# Nanobody design against a Sphingomonadaceae GCN5 family acetyltransferase

The target was a GCN5 family acetyltransferase from Sphingomonadaceae, possibly a single domain of the full protein. The binder was a nanobody, numbered here sequentially along its chain.

Target sequence: MAPQDVPTGRVATIITHLEMNEKPALPPVNSSLLLESWPNPAVEEYCALFRKVGEPWMWISRLLTAPDELEAILDDPAVEISIVRDGNQPVGFIELDFRVPGQCEIAFFGLVPSMNGKGHGRWMMNQALNLAWRDGIERVWLHTCTQDSPRALPFYQQCGFRIFKQQIDMIEDPRLTGHLPMSAAPHVPIIR

Starting nanobody: QVKLQESGGGLVQPGESLTLSCAVSVRVDDLFSAGWYRQAPGKQREMVASIGDSGNTYYLDSVKGRFTVSRDNTKNTVKLQMNSLKPEDTAIYYCNAIPFERSGATFYWGQGTQVTVSS

Backbone model:
């Protein structure tokens, strides 16, 4: 099969889906960060943090969701959001989606760039898995894509996730549509 | 974009059976979850049954043992077999599908099909 061109103005992505079917051993990991429940966050506050965490990795989906639809998701009791703080400063969040019975998706999981490389990822994953694995849950899953950090996929595998599905997608480059600044995701080439 | 079309609704007597079918515009293997919700007059929409990509099923307690959800990968359909129907099962039944997507779960819905069980 010959290579296919990525159309101008588009970004190609490979989406990798990972799962675990039982709670793994969670060795304790210390962190100076704090996790707290963030019930029913205001759309504007949620999107501000979503941008801070996700812009380096081209996170876009919640920013494309109409405000009323996003508010409904954020108000759904089966969608549980936790904020990560360094002292009083919001530095990340974890979004868990329980809307499908027996399953929990780790829908969003991340820290602002200043927290990268400081050993907090395993602590965050321990927090996420402790919240996700509750009575009735048979599967915890997530996805990552080629716009994410190159360390993300091996990190999830080291946490006990197994790959079960891959997909190819092409999206309009959100930096060219105006949804993200041109400085977002500097590791992703712009084809114009 | 996932399009869903229900069929098989109708009027039945208590104790009778009915099969609902939902044609799905994408391969059912590409769905993370598919299932059925219902809404009776004056009540909130509730999940009745679902089937996941691994074949695991969920049922509302009041229908467990009477209803069976299944999917047919060759026909790209999701089915709900409803046995021993009761007047309390009267509702509009909606097919629901959740595809695998890069941007989190999007719920897609059919138009609904009326099921009426005479009292």
């Amino acid at each position: 099969m010959a290579p296919q061109d990525v159309p101008t103005g588009r970004v190609a992505t490979i989406i990798t889906h990972l799962e675990m079917n039982e709670k793994p051993a969670l060795p304790p990991v210390n962190s100076s960060l704090l996790l707290e429940s963030w019930p029913n966050p205001a759309v504007e506050e949620y999107c501000a943090l979503f941008r801070k965490v996700g812009e380096p990795w081209m996170w876009i989906s919640r920013l494309l969701t109409a405000p009323d639809e996003l508010e409904a998701i954020l108000d759904d009791p089966a969608v549980e959001i936790s904020i990560v703080r360094d002292g009083n400063q919001p530095v990340g969040f974890i979004e868990l989606d329980f809307r499908v019975p027996g399953q929990c998706e780790i829908a969003f999981f991340g820290l602002v760039p200043s927290m990268n490389g400081k050993g907090h990822g395993r602590w965050m994953m321990n927090q996420a898995l402790n919240l996700a694995w509750r009575d009735g849950i048979e599967r915890v899953w997530l996805h990552t894509c080629t716009q994410d950090s190159p360390r993300a996929l091996p990190f999830y595998q080291q946490c006990g996730f197994r790959i079960f599905k891959q997909q190819i997608d092409m999206i309009e480059d959100p930096r060219l549509t105006g949804h993200l600044p041109m400085s977002a995701a500097p590791h992703v080439p712009i084809i114009r | 974009q996932v399009k869903l079309q229900e069929s098989g609704g109708g009027l039945v007597q208590p104790g009778e059976s009915l099969t609902l079918s939902c044609a799905v515009s994408v391969r059912v293997d590409d769905l993370f979850s598919a299932g059925w919700y219902r809404q009776a007059p004056g009540k909130q929409r509730e999940m009745v049954a679902s089937i996941g990509d691994s074949g695991n099923t969920y049922y509302l307690d009041s229908v467990k043992g009477r209803f069976t959800v299944s999917r047919d990968n060759t026909k790209n359909t999701v089915k709900l077999q409803m046995n021993s129907l009761k007047p309390e099962d009267t509702a509009i039944y909606y097919c629901n599908a959740i595809p695998f997507e890069r941007s989190g779960a999007t719920f897609y819905w059919g138009q609904g099909t009326q099921v009426t069980v005479s009292s």

The site lay mostly on target strands, which included H17, E105, R139, W141, H143 and F164. It also took in the loop from R99 to G102, loop residue E138, and helical residues S61 and R62.

Nothing was measured in the lab: all structures and outcomes came from computational prediction. Each variant was built on and compared with the baseline, the best design up to that point.

## 1. S33L and G104N

Binder S33, in CDR1, rested against target V100, while G104, in CDR3, only grazed target E105 and H143. The predicted effect of S33L with G104N was a reduction in binding.

The variant had no reliable pose, so its contacts could not be read. Both substitutions added bulk and may have crowded the interface, but their effects could not be separated.

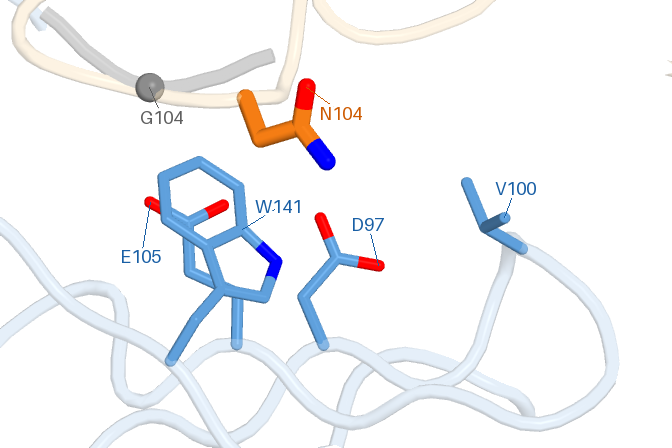
G104N near target D97, V100, E105 and W141, with the old side chain in gray, the new one in orange and target residues in blue. Dashes in these pictures mark polar contacts in a single prediction; the description keeps to bonds found in a majority of the models.

## 2. S33G

S33G alone removed the serine side chain that lay against target V100. The computed verdict was that it destabilized binding.

No dependable pose emerged. Glycine offers no side chain and loosens the backbone, so the serine may have supplied a small contact or helped CDR1 hold its shape.

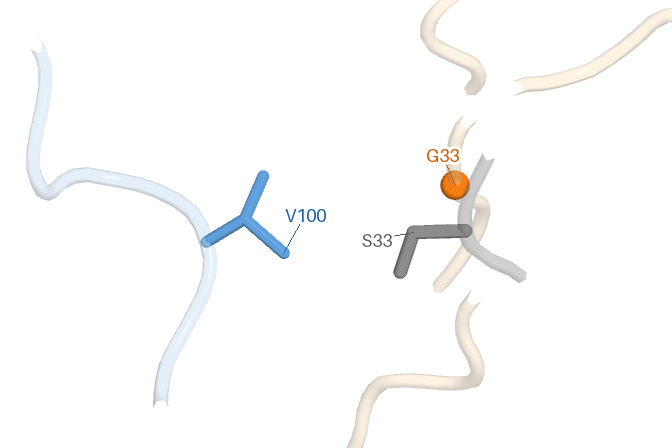
S33G beside target V100.

## 3. S33D and D53Y

S33D changed the same neighbor of target V100, and D53Y replaced a CDR2 aspartate that formed a salt bridge with target R139. Relative to the baseline, the pair was predicted to bind far worse.

The model could not place this variant with confidence. A charge beside hydrophobic V100 and the loss of the acid facing R139 were both plausible causes.

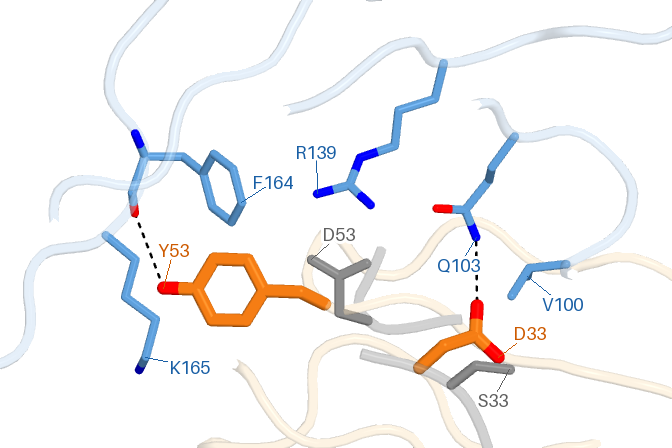
D53Y and S33D with target V100, Q103, R139, F164 and K165.

## 4. F100N

Binder F100, in CDR3, packed against target H17, F164 and K165. The F100N mutant was expected to bind much less tightly than the baseline.

Its pose was uncertain. A phenyl ring can cover neighboring rings and the hydrocarbon part of a lysine, which a small polar amide probably could not do.

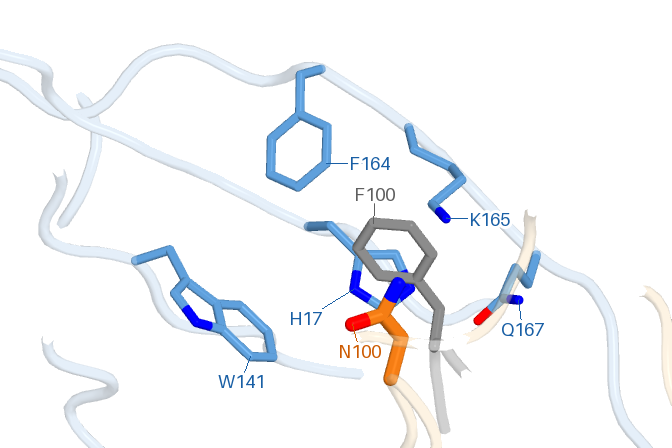
F100N with target H17, W141, F164, K165 and Q167.

## 5. F100Y and R102Q

F100Y added a hydroxyl to the ring that met target H17, F164 and K165. R102Q replaced a CDR3 arginine that lay along target I15, D169 and I171 and made a backbone hydrogen bond to H143. The modelled effect on binding was a large reduction.

No trustworthy pose was found. Glutamine lacked arginine's reach and its positive charge near D169, and the hydroxyl may have fitted poorly. Whether tyrosine alone would be tolerated remained unknown.

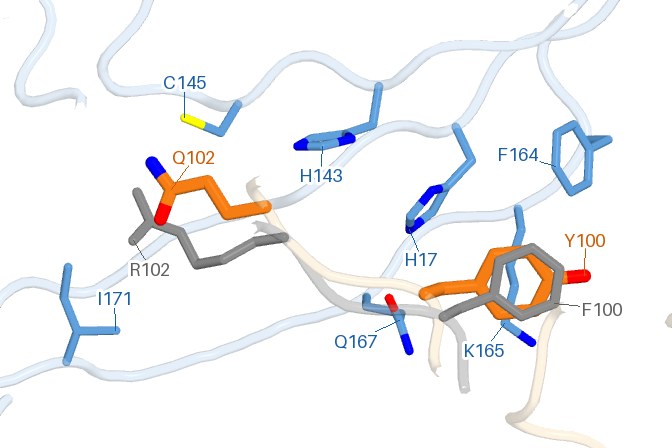
R102Q and F100Y with target H17, H143, F164, K165 and I171.

## 6. D53F and G104D

D53F replaced the binder's salt-bridge partner for target R139, and G104D replaced the glycine that skimmed target E105 and H143. The pair was judged strongly destabilizing for predicted binding.

The binder's placement was unresolved. Phenylalanine could not pair with the arginine's charge, and an aspartate near E105 may have been repelled; either could have accounted for the loss.

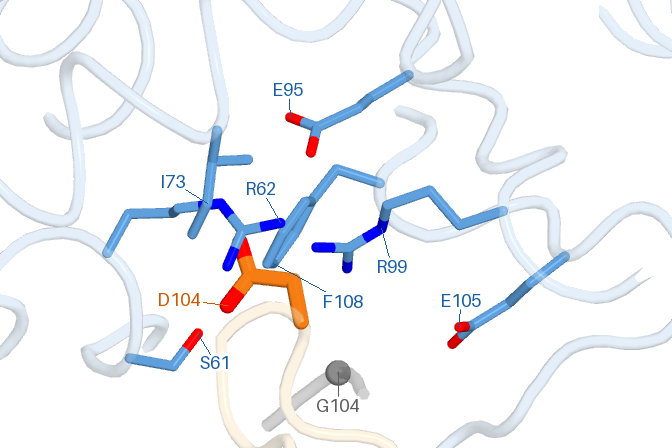
G104D, with the variant laid onto the baseline pose, near target S61, R62, R99, E105 and F108.

## 7. F100Q

F100Q put glutamine in place of the binder ring that sat on target H17, F164 and K165. Compared with the baseline, it was predicted to bind far worse.

Again there was no reliable pose. The longer amide did not rescue the loss seen with asparagine, suggesting that this patch needed a broad nonpolar surface more than reach.

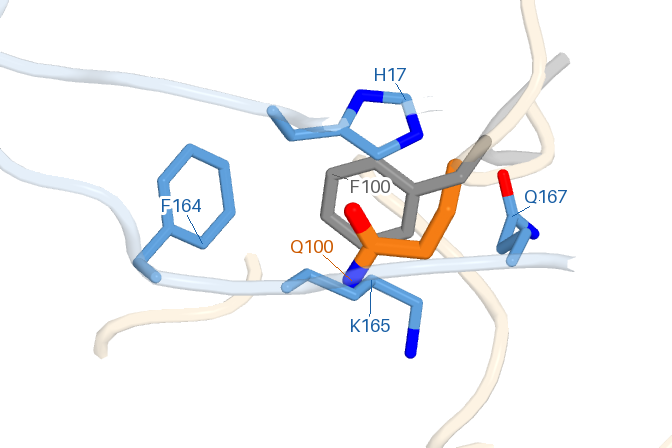
F100Q, with the variant laid onto the baseline pose, near target H17, F164, K165 and Q167.

## 8. I98V

Binder I98, in CDR3, made only glancing contact with target V100. The I98V mutant was expected to bind more tightly, and it became the baseline.

V98 packed against target V100. Elsewhere, binder Y58 gained packing on target G102 and E138 and a hydrogen bond to E138, while binder R102 lost contact with I171. Removing one carbon may have let the nanobody settle more closely around the target loop.

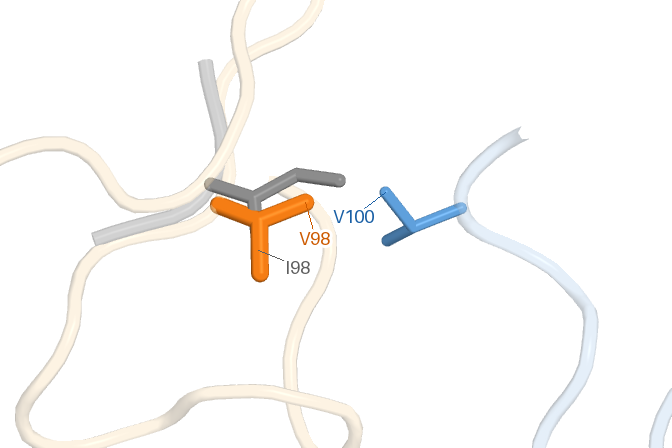
I98V beside target V100.

## 9. S50Y

Binder S50, in CDR2, sat against target P101. The computed effect of S50Y was a large drop in binding.

The variant could not be positioned reliably. Binder M47 and Y58 already flanked that proline, so there was probably no room for another large side chain.

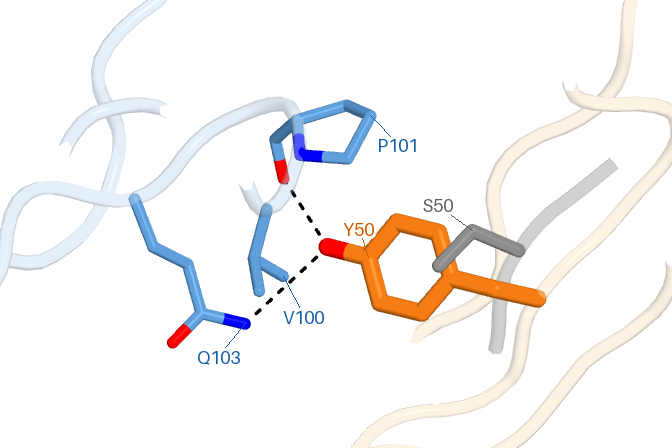
S50Y with target V100, P101 and Q103.

## 10. S103D

Binder S103, in CDR3, had no consistent target contact in this baseline. The predicted verdict on S103D was roughly neutral for binding, and it was not kept.

D103 packed against target S61 and hydrogen-bonded to it. That bond may only have repaid the cost of drawing a carboxylate partly out of water.

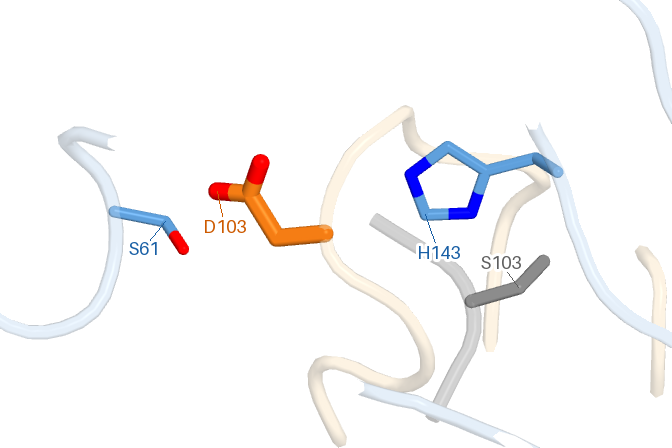
S103D near target S61 and H143, with the old binder laid onto the new pose.

## 11. G52A

Binder G52, in CDR2, made no lasting contact with the target. Relative to the baseline, G52A was predicted to bind better, and it was carried forward with I98V.

A52 lightly brushed target Q103 and R139, and binder R102 regained its packing on I171. Such light contact hardly explained the gain, though alanine may also have steadied the backbone next to binder D53.

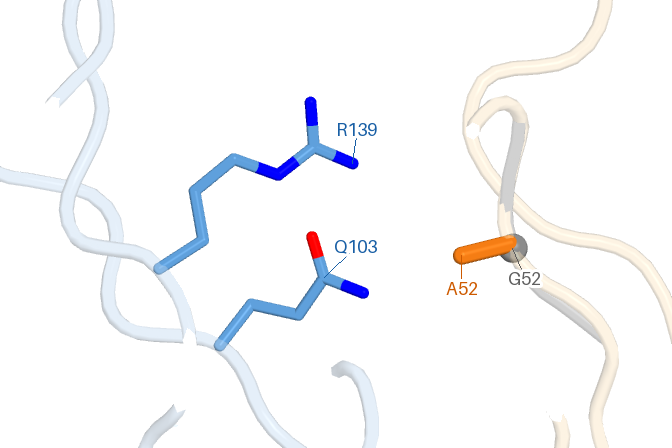
G52A with target Q103 and R139.

## 12. D53N and S103R

Binder D53 held its salt bridge with target R139, and S103 now packed on target F108 and made a backbone hydrogen bond to H143. The D53N and S103R mutant was expected to bind less tightly than the baseline.

N53 kept a hydrogen bond to R139 but lost the charge pairing. R103 lay against target S61, without the serine's contacts to F108 and H143. Either change could have caused the decline.

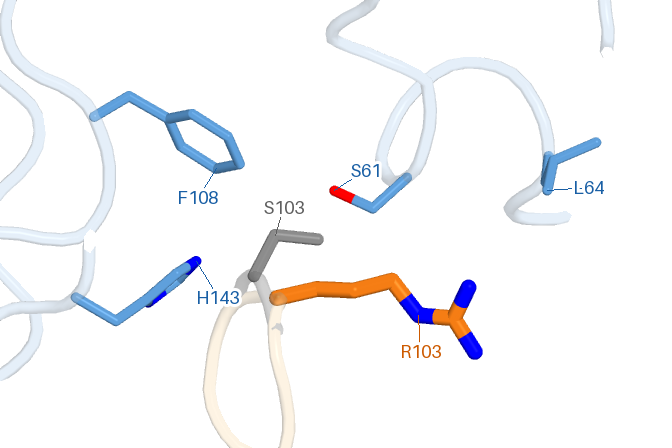
S103R with target S61, L64, F108 and H143.

## 13. V98K

Binder V98 packed against target V100. The modelled effect of V98K was weaker binding.

K98 formed a salt bridge with target E105 in place of that packing, and binder S33 picked up contact with V100. The new charge pair apparently did not repay the cost of fitting a long, charged chain where compact valine had outperformed even isoleucine.

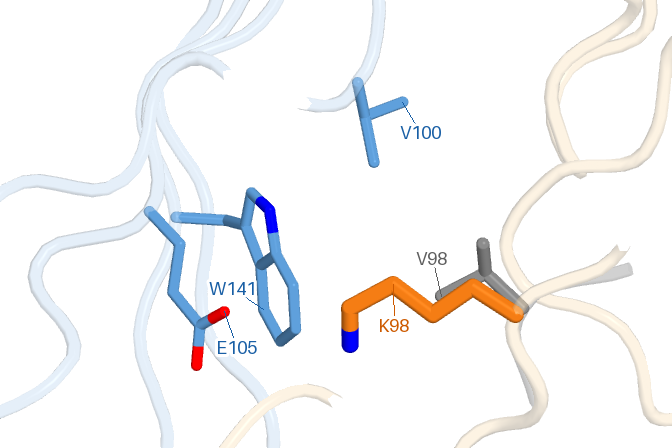
V98K with target V100, E105 and W141.

## 14. D53T and G104D

Binder D53 paired with target R139, while G104 lay in light contact with target R62, E105, F108 and H143. D53T with G104D was computed to be strongly destabilizing for binding.

No credible pose was obtained. As in variant 6, the lost salt bridge and an acid near E105 were both suspects. Neither position was ever changed alone.

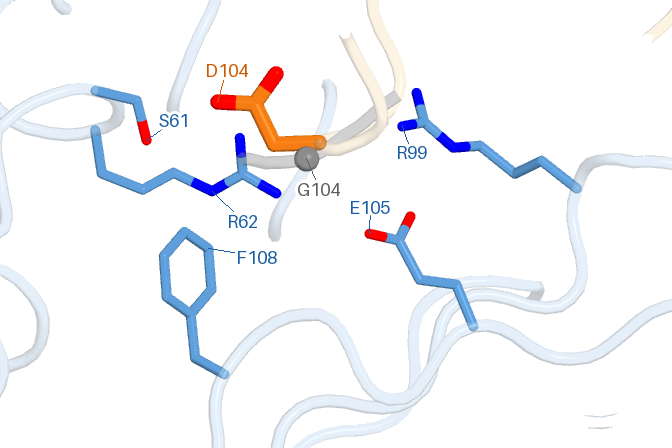
G104D, with the variant laid onto the baseline pose, near target S61, R62, R99, E105 and F108.

## 15. F32L and A105L

Binder F32, in CDR1, packed on target V100, Q103, R139 and W141. Binder A105, in CDR3, made a backbone hydrogen bond to target R99. Relative to the baseline, F32L with A105L was predicted to bind better, and both were kept.

L32 retained only the Q103 and W141 contacts, and binder V98 no longer packed on V100. L105 kept the backbone bond and added packing on W141. Two leucines may have fitted the tryptophan better than one phenylalanine, although neither substitution could be credited alone.

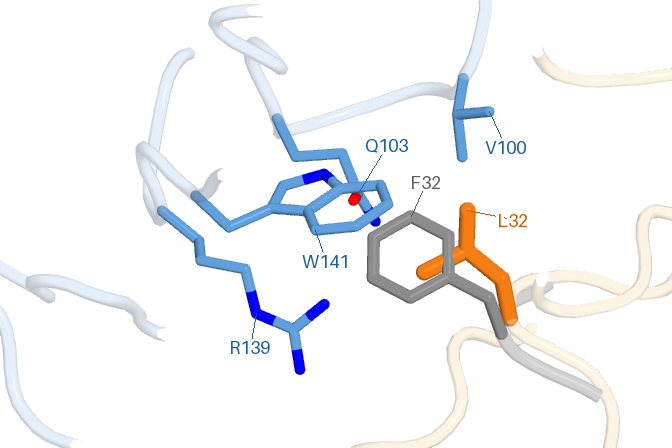
F32L with target V100, Q103, R139 and W141.

## Final design

The best design carried F32L, G52A, I98V and A105L. It had a confidently modelled interface and was predicted to bind far better than the starting nanobody.

Final nanobody: QVKLQESGGGLVQPGESLTLSCAVSVRVDDLLSAGWYRQAPGKQREMVASIADSGNTYYLDSVKGRFTVSRDNTKNTVKLQMNSLKPEDTAIYYCNAVPFERSGLTFYWGQGTQVTVSS

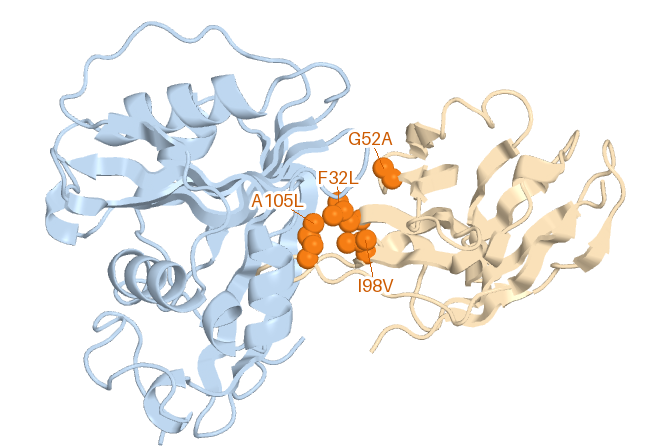
The final complex, with the target in pale blue, the binder in pale orange and side chains that differ from the start as orange spheres.

## What the predictions favored

The predictions favored phenylalanine at binder position 100, against target H17, F164 and K165, and the leucine pair at 32 and 105 around target W141. The final design also retained two salt bridges, from binder D53 to target R139 and from binder R102 to target D169, with R102 also packing on I15 and I171. Every variant replacing D53 or R102 fared worse, though always with a second substitution present.

Binder M47, S50 and Y58 enclosed target P101, N56 and Y58 hydrogen-bonded to target E138, and F107 covered target R99. Compact side chains were favored at several binder positions: serine at 33 and 50, alanine at 52 and valine at 98.

The clearest substitutions to avoid were polar amides at 100, tyrosine at 50, glycine at 33 and lysine at 98. Keeping glycine at 104 looked prudent, on evidence from paired substitutions only. An added hydrogen bond or salt bridge did not by itself guarantee better predicted binding.